How a Nanobody Meets a Carboxypeptidase Regulatory-Like Domain, Swap by Swap

The two sequences come first.

Target, a carboxypeptidase regulatory-like domain-containing protein from an Acidobacteriota bacterium: MWNRRRLLACLLLGSSSLWAKKKKKKAAKDENLGLLTGTVFQSSGFSLPGAKVTATAEDDPKVKFETISDGRGEFSFRAPAGAEPGSARRYKVRAEAKGFQPGEKSADVYLAQRTNMNLLLSPEKAQ

Binder, the starting nanobody: QVQLVESGGGLVQAGGSLRLSCGASGTISKIYEMGWYRQASGKQRELVASIFLRDIIDYADSVKGRFTISRDNAKNTVYLQMNSLKPEDTAVYYCKADVDIGGRGYDYWGQGTQVTVSS

The predicted pose of the binder on its target:
């Protein structure tokens, strides 16, 4: 006996596929991107290469990006911006490096716009 | 706590000049970056110029060659010299200071000063 449960299962599977496509399309629309760039500095004023930099959206901790500062201490993320024109999406940006206390700062990312920020790391106390 | 007081805004003819000032007070030894942002009616607030650790300067492309940021450490004051002003420069200009306390960065903003460039 072929019944309504098999038909519902097919519809649910189709809905799951449609849900995945809607999620992918919504993610692509919600990935209206801004550019988040910056430099990791030491308190001395020199740049800091090799720092781990993590950007996490404050409204959704699953939206996160990670990179390593380059030879100039620079980092870059292409990150989802605010959903409405003129609105920002706020990210907590954290830098970590051996021998330094972690540094963190929030930044606002706008649609099709570069947000530049600098992170300052202070040395850990020597023993 | 940092307090910022802007001055120098006003009405000016296109092609004219203005000089903005931002005096900082409070825990000023913790400031590692100061800058100027602007917001025109109905637009996003945007960076105009910033000065980091006294030597490192960033400008918006739209103002390069016309605007100059500078700092007077003795007065804890940051300046924005605005030359060759255009109607498109009309906005509220905000001073910002970035402060580091225990590895955490904080933003402090002034109240803003209006710059209006007549055509």
């Amino acid at each position: 006996m072929w019944n309504r449960r098999r038909l519902l299962a097919c519809l649910l599977l189709g809905s799951s596929s449609l849900w995945a496509k809607k999620k992918k399309k919504k993610a692509a629309k919600d990935e209206n991107l801004g550019l988040l760039t910056g430099t990791v500095f030491q308190s001395s004023g020199f740049s800091l290469p090799g720092a781990k930099v993590t950007a996490t959206a404050e409204d959704d901790p699953k939206v996160k990006f990670e990179t390593i500062s380059d030879g100039r201490g620079e980092f870059s993320f292409r990150a989802p911006a605010g959903a409405e024109p003129g609105s920002a999406r706020r990210y907590k940006v954290r830098a970590e490096a051996k021998g330094f206390q972690p540094g963190e700062k929030s930044a606002d990312v706008y649609l099709a716009q570069r947000t530049n920020m600098n992170l300052l790391l202070s040395p850990e106390k020597a023993q | 706590q940092v307090q910022l007081v802007e001055s120098g805004g006003g009405l000016v003819q296109a092609g004219g000049s203005l000089r903005l000032s931002c005096g900082a007070s409070g825990t000023i030894s913790k400031i590692y970056e100061m800058g100027w942002y602007r917001q025109a009616s109905g637009k996003q607030r945007e960076l105009v110029a910033s000065i980091f650790l006294r030597d490192i300067i960033d400008y918006a492309d739209s103002v390069k060659g016309r605007f100059t940021i500078s700092r007077d450490n003795a007065k804890n004051t940051v300046y924005l010299q605005m030359n060759s002003l255009k109607p498109e420069d009309t906005a509220v200009y905000y001073c910002k200071a970035d402060v580091d306390i225990g590895g955490r960065g904080y933003d402090y903003w002034g109240q803003g000063t209006q710059v209006t460039v007549s055509s």

Residues are counted straight along each chain, so the nanobody numbers follow no antibody scheme. Nothing here was measured in a laboratory: the structures are computed, and each effect was called from how a structure prediction model scored the interface.

The site on the target is mostly strand surface, with loops at its edge. It offers greasy side chains (F41, L119, L120), polar ones (N116, N118) and charged ones (E104, K105, R114). In the starting model, the binder's first loop put Y32 against target L120 and hydrogen-bonded E33 to N118. In its second loop, F52 lay against F41 and N118, and I56 touched F41. In its third, D98 and D107 paired with K105, R104 paired with E104, and G103 and G105 made backbone-to-backbone hydrogen bonds with E104. K96 sat near K105, a like charge. Each trial began from the best design so far.

Trial 1 was G103Y in the binder's third loop, where the glycine's backbone held the backbone of target E104. The swap was predicted to destabilize the complex, and the start was kept. The model gave no trustworthy position for the tyrosine. Perhaps a large side chain has little room there.

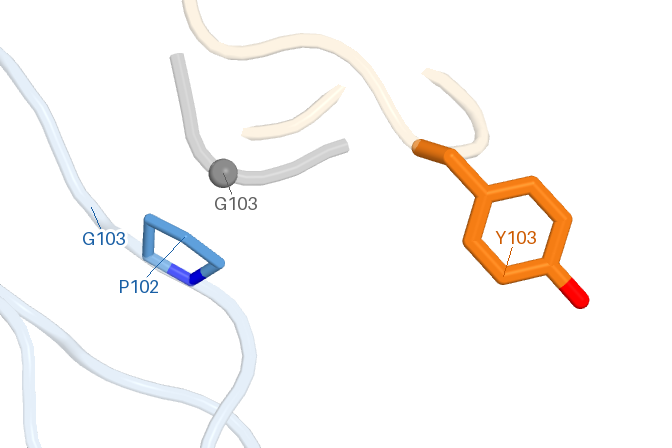
Binder G103Y laid onto the earlier pose, near target P102 and G103; old side chain gray, new one orange, target residues blue. The close-ups each come from a single predicted structure, whose polar contacts are dashed; the text follows the consensus of the predictions, so the two can differ.

Trial 2 joined E33L/F52I/G103S/R104I. The old residues gave a hydrogen bond to N118, packing on F41 and N118, a backbone bond to E104, and a salt bridge to E104. The set was predicted to be strongly deleterious and was dropped. None of the new side chains could be placed reliably. Losing two charged side chains may have hurt, but the swaps cannot be separated.

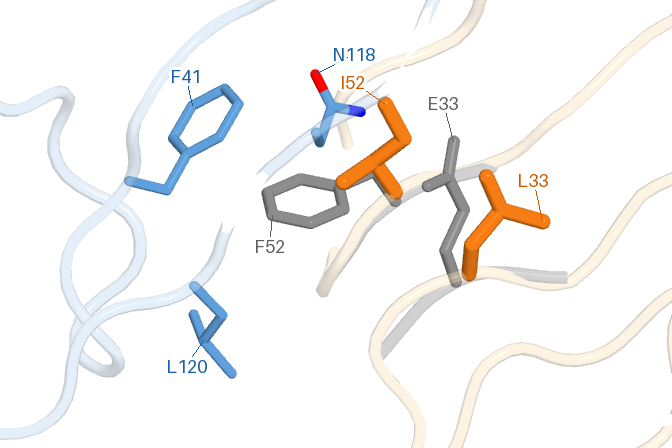
Binder F52I and E33L laid onto the earlier pose, with target F41, N118 and L120.

Trial 3 returned to the backbone-bonding glycine with G103L. It was predicted to bind worse than the best design so far, still the start. The leucine's contacts were uncertain, but its bulk, like tyrosine's, may be unwelcome here.

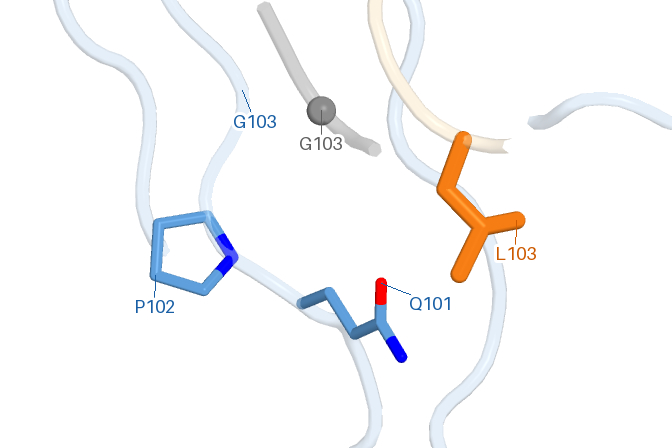
Binder G103L laid onto the earlier pose, beside target Q101, P102 and G103.

Trial 4 was F52L, in the second loop, where the phenylalanine lay on F41 and N118. This one was predicted to be deleterious, so F52 stayed. No dependable pose emerged for the leucine. It is greasy too, so the loss of the aromatic ring is a plausible cause.

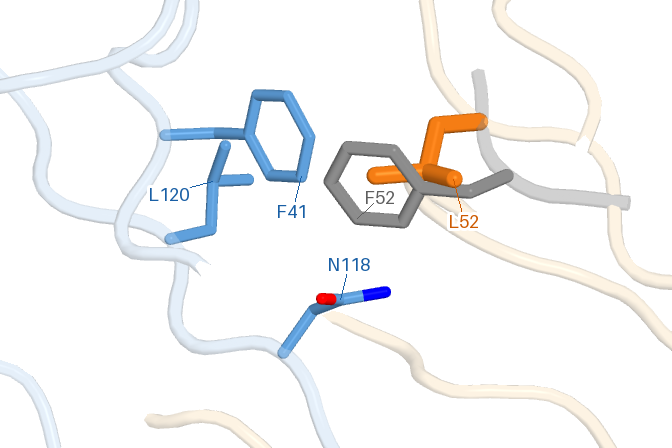
Binder F52L, with target F41, N118 and L120.

Trial 5 was D100P, in the third loop, at a residue with no lasting contact with the target. The prediction was a destabilized complex, and the aspartate was kept. The proline's position was unclear, and the contacts offer no explanation.

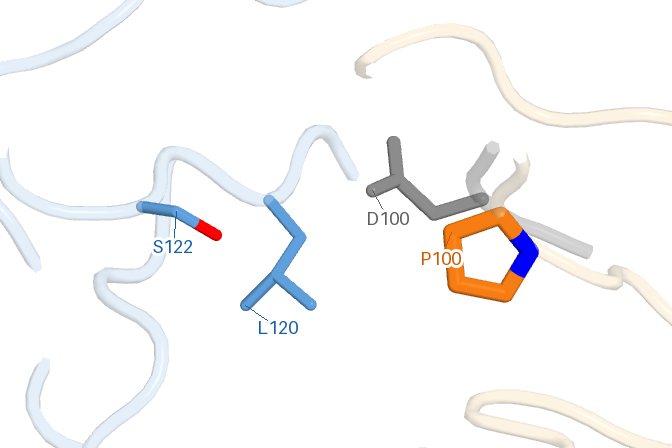
Binder D100P, with target L120 and S122 nearby.

Trial 6 combined F52Y/G103N/R104K/D107E. F52 packed on F41 and N118, G103 bonded to the backbone of E104, R104 paired with E104, and D107 paired with K105. Together they were predicted to bind worse, and all four were set aside. The model was unsure of every new side chain. Both charge swaps kept their sign, so lost charge is an unlikely reason, but no single swap can be blamed.

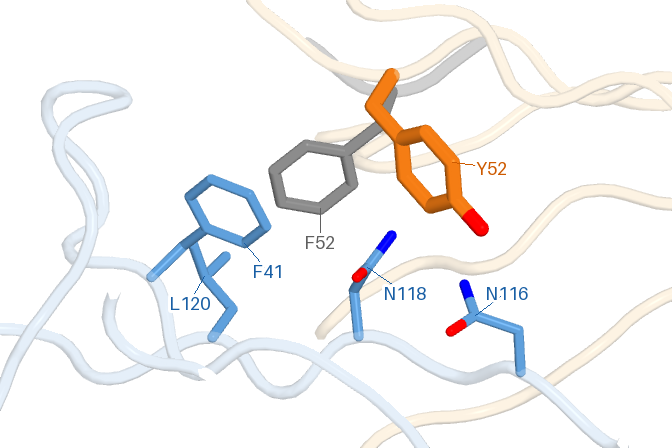
Binder F52Y laid onto the earlier pose, with target F41, N116, N118 and L120.

Trial 7 was G103I, at the same glycine facing target E104. It, too, was predicted to be deleterious, leaving the start in place. The isoleucine had no reliable placement. As with tyrosine and leucine, added size is the likeliest problem.

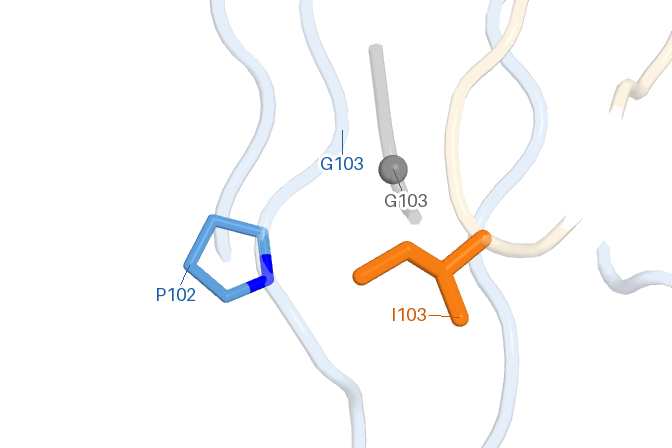
Binder G103I laid onto the earlier pose, near target P102 and G103.

Trial 8 was D98N. The aspartate packed on K105 and formed a salt bridge with it. The swap was predicted to destabilize the complex, and D98 remained. The asparagine's contacts could not be read with confidence. It is close in size but uncharged, so the lost attraction to K105 may matter.

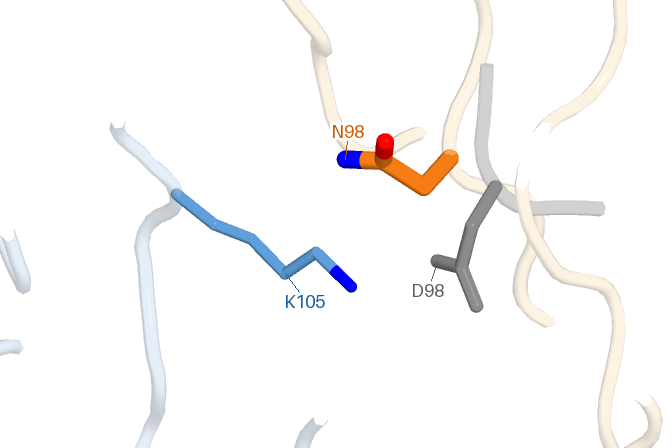
Binder D98N, facing target K105.

Trial 9 tested D98G, removing the whole side chain that had paired with K105. It was predicted to stabilize the complex, and G98 was carried forward. The glycine made no lasting contact; Y32 gained a hydrogen bond to K105, while E33 lost its bond to N118. Lost charge cannot explain a gain here when asparagine did worse. A small residue may suit this spot, but the contacts do not settle it.

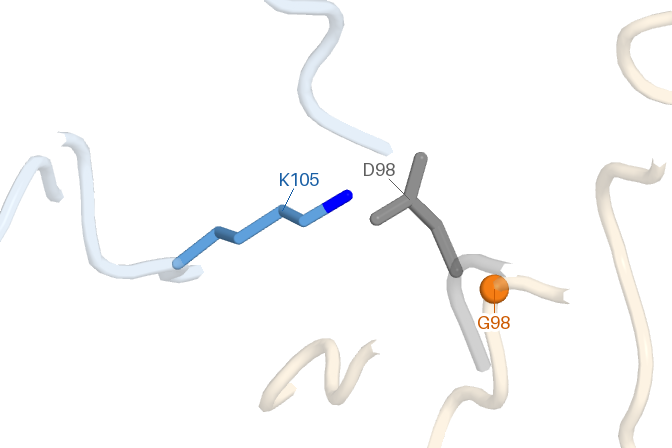
Binder D98G, facing target K105.

Trial 10 brought Y32M/F52Y/K96D/R104N. Y32 touched L120 and hydrogen-bonded to K105, F52 packed on F41 and N118, K96 sat near the like-charged K105, and R104 paired with E104. The group was predicted to be far worse, so the best design so far kept only D98G. No new side chain had a dependable position. Removing the positive charge opposite E104 may have contributed, though the swaps were not tested apart.

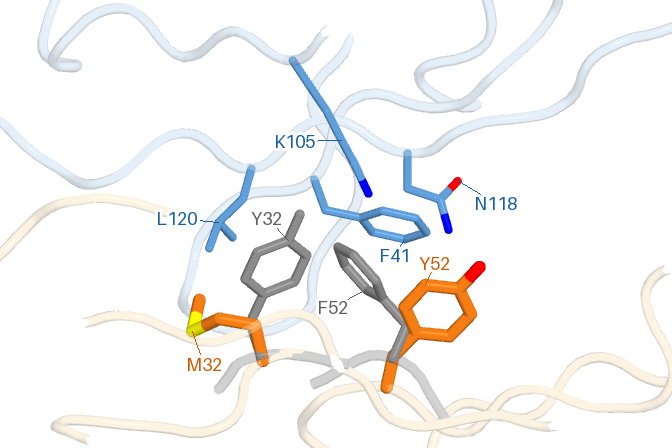
Binder F52Y and Y32M laid onto the earlier pose, with target F41, K105, N118 and L120.

Trial 11 was G105Y, at the binder's other glycine holding the backbone of E104. It was predicted to destabilize the complex strongly, and G105 stayed. The tyrosine could not be placed with confidence; its size may be hard to fit.

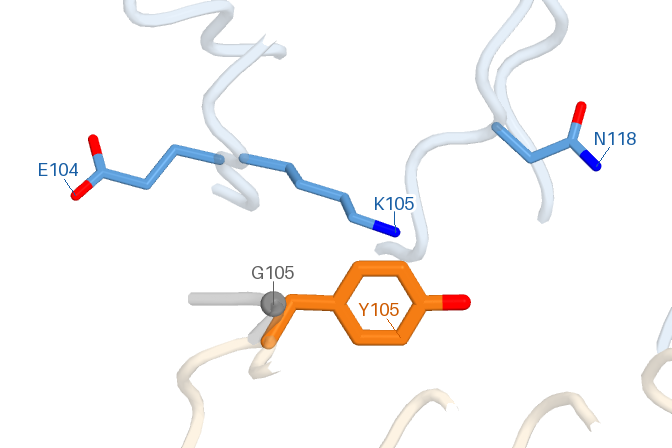
Binder G105Y laid onto the earlier pose, with target E104, K105 and N118.

Trial 12 was D100F. In the current model the aspartate lay against L120. The swap was predicted to be beneficial, and F100 joined G98 in the best design so far. The phenylalanine packed on K105 and L120, and L53 picked up F41, although Y32 lost its bond to K105. A greasy ring probably suits L120 better than a charged side chain does.

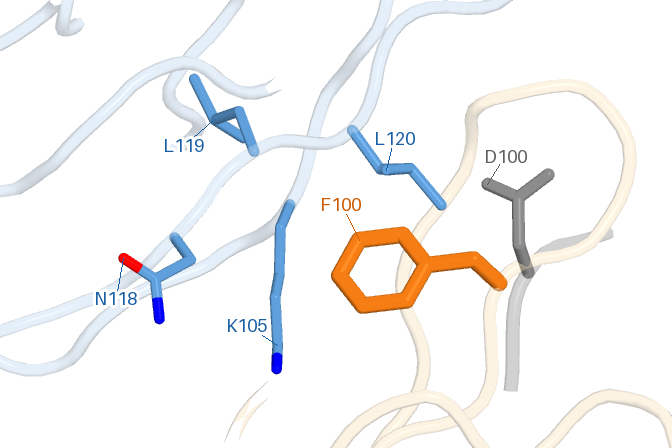
Binder D100F, with target K105, N118, L119 and L120.

Trial 13 tried F52Y alone, against the same F41 and N118. It was predicted to bind worse, and F52 was kept. The tyrosine held both contacts and added hydrogen bonds to N116 and N118, and Y32 gained bonds to K105 and to the backbone of N118. Yet L53 lost F41 and F100 lost K105. The added polar group may not repay that lost packing.

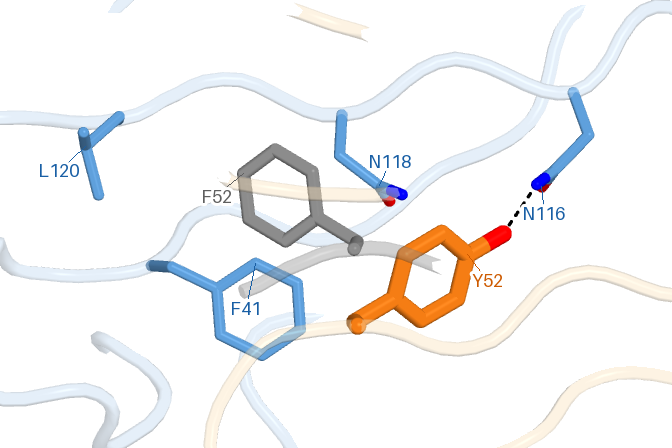
Binder F52Y, with target F41, N116, N118 and L120.

Trial 14 was D58I, in the second loop, where the aspartate formed a salt bridge with R114 and a hydrogen bond to N116. The complex was predicted to be greatly destabilized, and D58 was retained. The isoleucine only grazed N116. Y32 regained its bond to K105 and R54 reached G45 and F46, but L53 left F41. A greasy side chain cannot answer R114's charge, which is the likely reason.

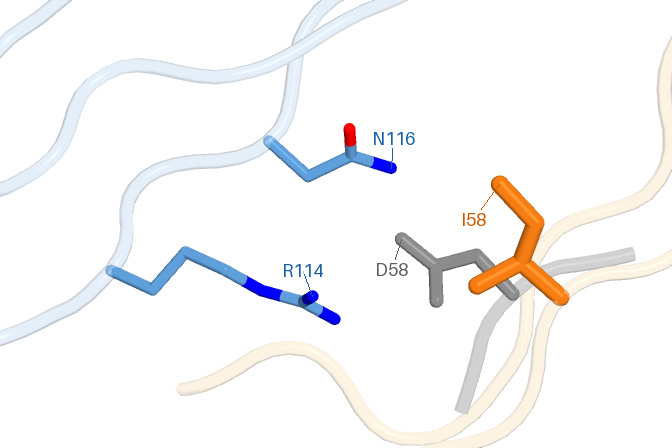
Binder D58I, with target R114 and N116.

Trial 15 combined G98E/F100L/G105Y/Y106K. G98 made only slight contact with K105, F100 packed on K105 and L120, G105 bonded to the backbone of E104, and Y106 had no lasting contact. The combination was predicted to be far worse and was not carried forward. Its new contacts were all uncertain. G105Y had been strongly unfavorable alone, so it may have weighed here, but the other shares are unknown.

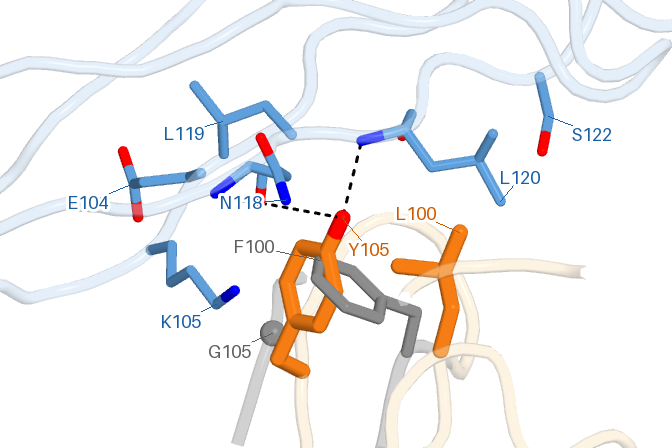
Binder G105Y and F100L, with target E104, K105, N118, L119, L120 and S122.

Trial 16 was I56W, at a second-loop residue resting on F41. It was predicted to stabilize the complex, and W56 joined G98 and F100. The tryptophan packed on F41 and S47, its side chain hydrogen-bonded to the backbone of G45, and F100 gained L119. The larger aromatic surface probably covers this edge better.

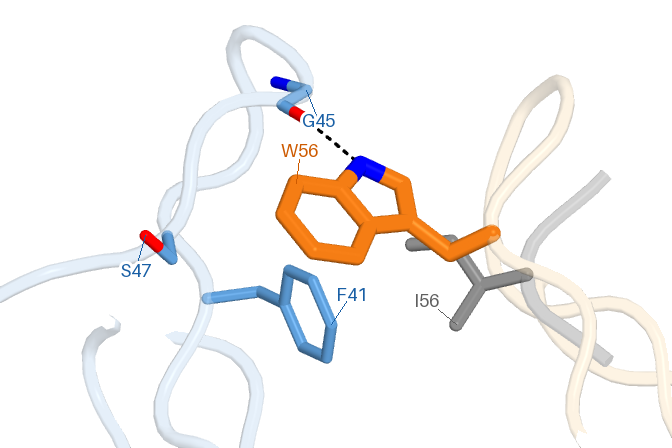
Binder I56W, with target F41, G45 and S47.

Trial 17 joined F100K/G103N/R104Q/G105M. F100 packed on K105, L119 and L120; R104 paired with E104; both glycines bonded to the backbone of E104. The set was predicted to be highly deleterious and was rejected. The backbone bonds survived, and M105 packed on five target residues, so contact number was not the shortfall. K100 kept L120 but lost L119, Q104 kept only a hydrogen bond to E104, and W56 lost its bond to G45. The missing charge pair at R104 may be part of it, though the swaps remain entangled.

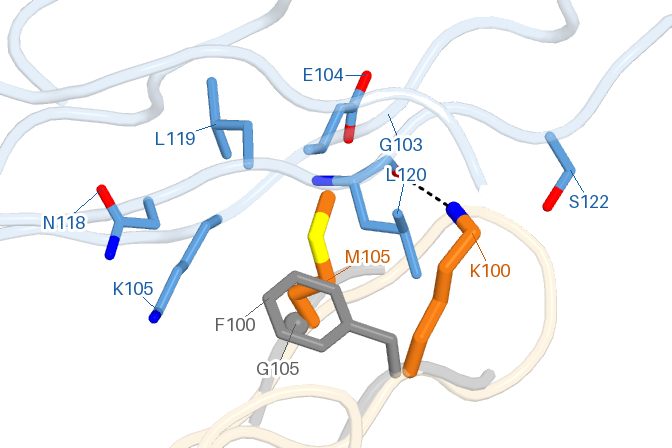
Binder G105M and F100K, with target G103, E104, K105, N118, L119, L120 and S122.

Trial 18 brought I28T/Y32W/L53M/K96Q. I28 had no lasting contact, Y32 lay on L120, L53 packed on F41, G45 and L120, and K96 crowded the like charge of K105. Together they were predicted to be beneficial, and all four were carried forward. W32 covered S43 and L120, M53 kept only G45, Q96 made slight contact with K105, and E33 regained N118, while F100 left K105. Removing the like charge at position 96 may have helped, but no swap can claim the gain.

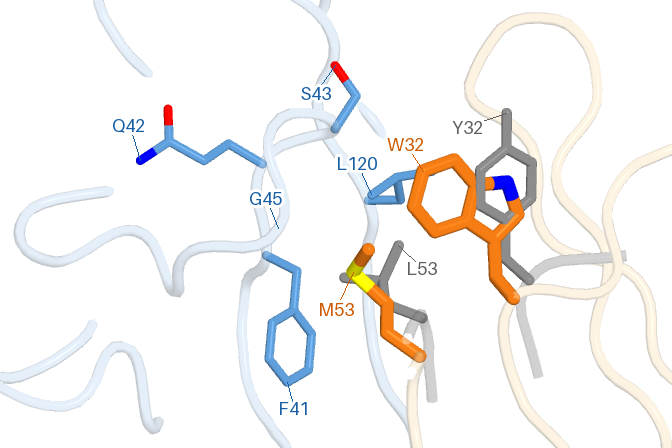
Binder L53M and Y32W, with target F41, Q42, S43, G45 and L120.

That was the last trial, and its design is the overall best, predicted to bind far better than the start. It carries I28T/Y32W/L53M/I56W/K96Q/D98G/D100F.

Final binder: QVQLVESGGGLVQAGGSLRLSCGASGTTSKIWEMGWYRQASGKQRELVASIFMRDWIDYADSVKGRFTISRDNAKNTVYLQMNSLKPEDTAVYYCQAGVFIGGRGYDYWGQGTQVTVSS

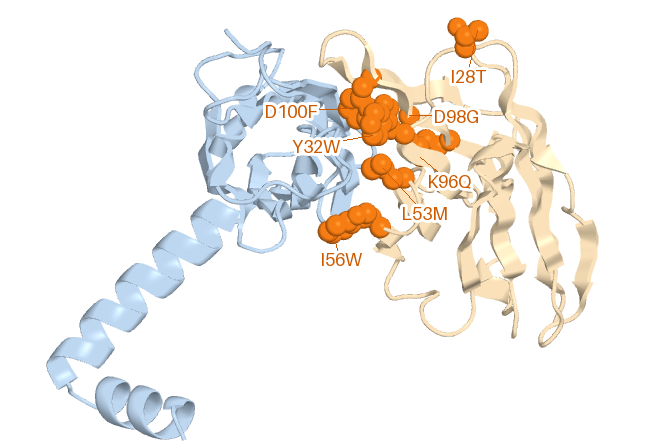
The whole final complex, target pale blue and binder pale orange, with side chains that differ from the start as orange spheres.

What does this target want from a binder? The predictions favor aromatic side chains over its greasy patches: F52 and W56 on F41, and F100 on L119 and L120. At position 52, leucine and tyrosine each did worse alone. W32 on L120 fits the pattern, but was tested only in company.

They also favor matched charges: D58 with R114, R104 with E104, and D107 with K105. D58 has the clearest support; R104 and D107 were changed only in groups. In the final model E33 also pairs with K105. At position 98, glycine beat aspartate and asparagine did not, so a charge facing K105 is not always needed.

Keep G103 and G105, whose backbones hold E104. Larger side chains were predicted to hurt at both, so bulk is best avoided there, as are a greasy residue opposite R114 and, more tentatively, a positive charge crowding K105.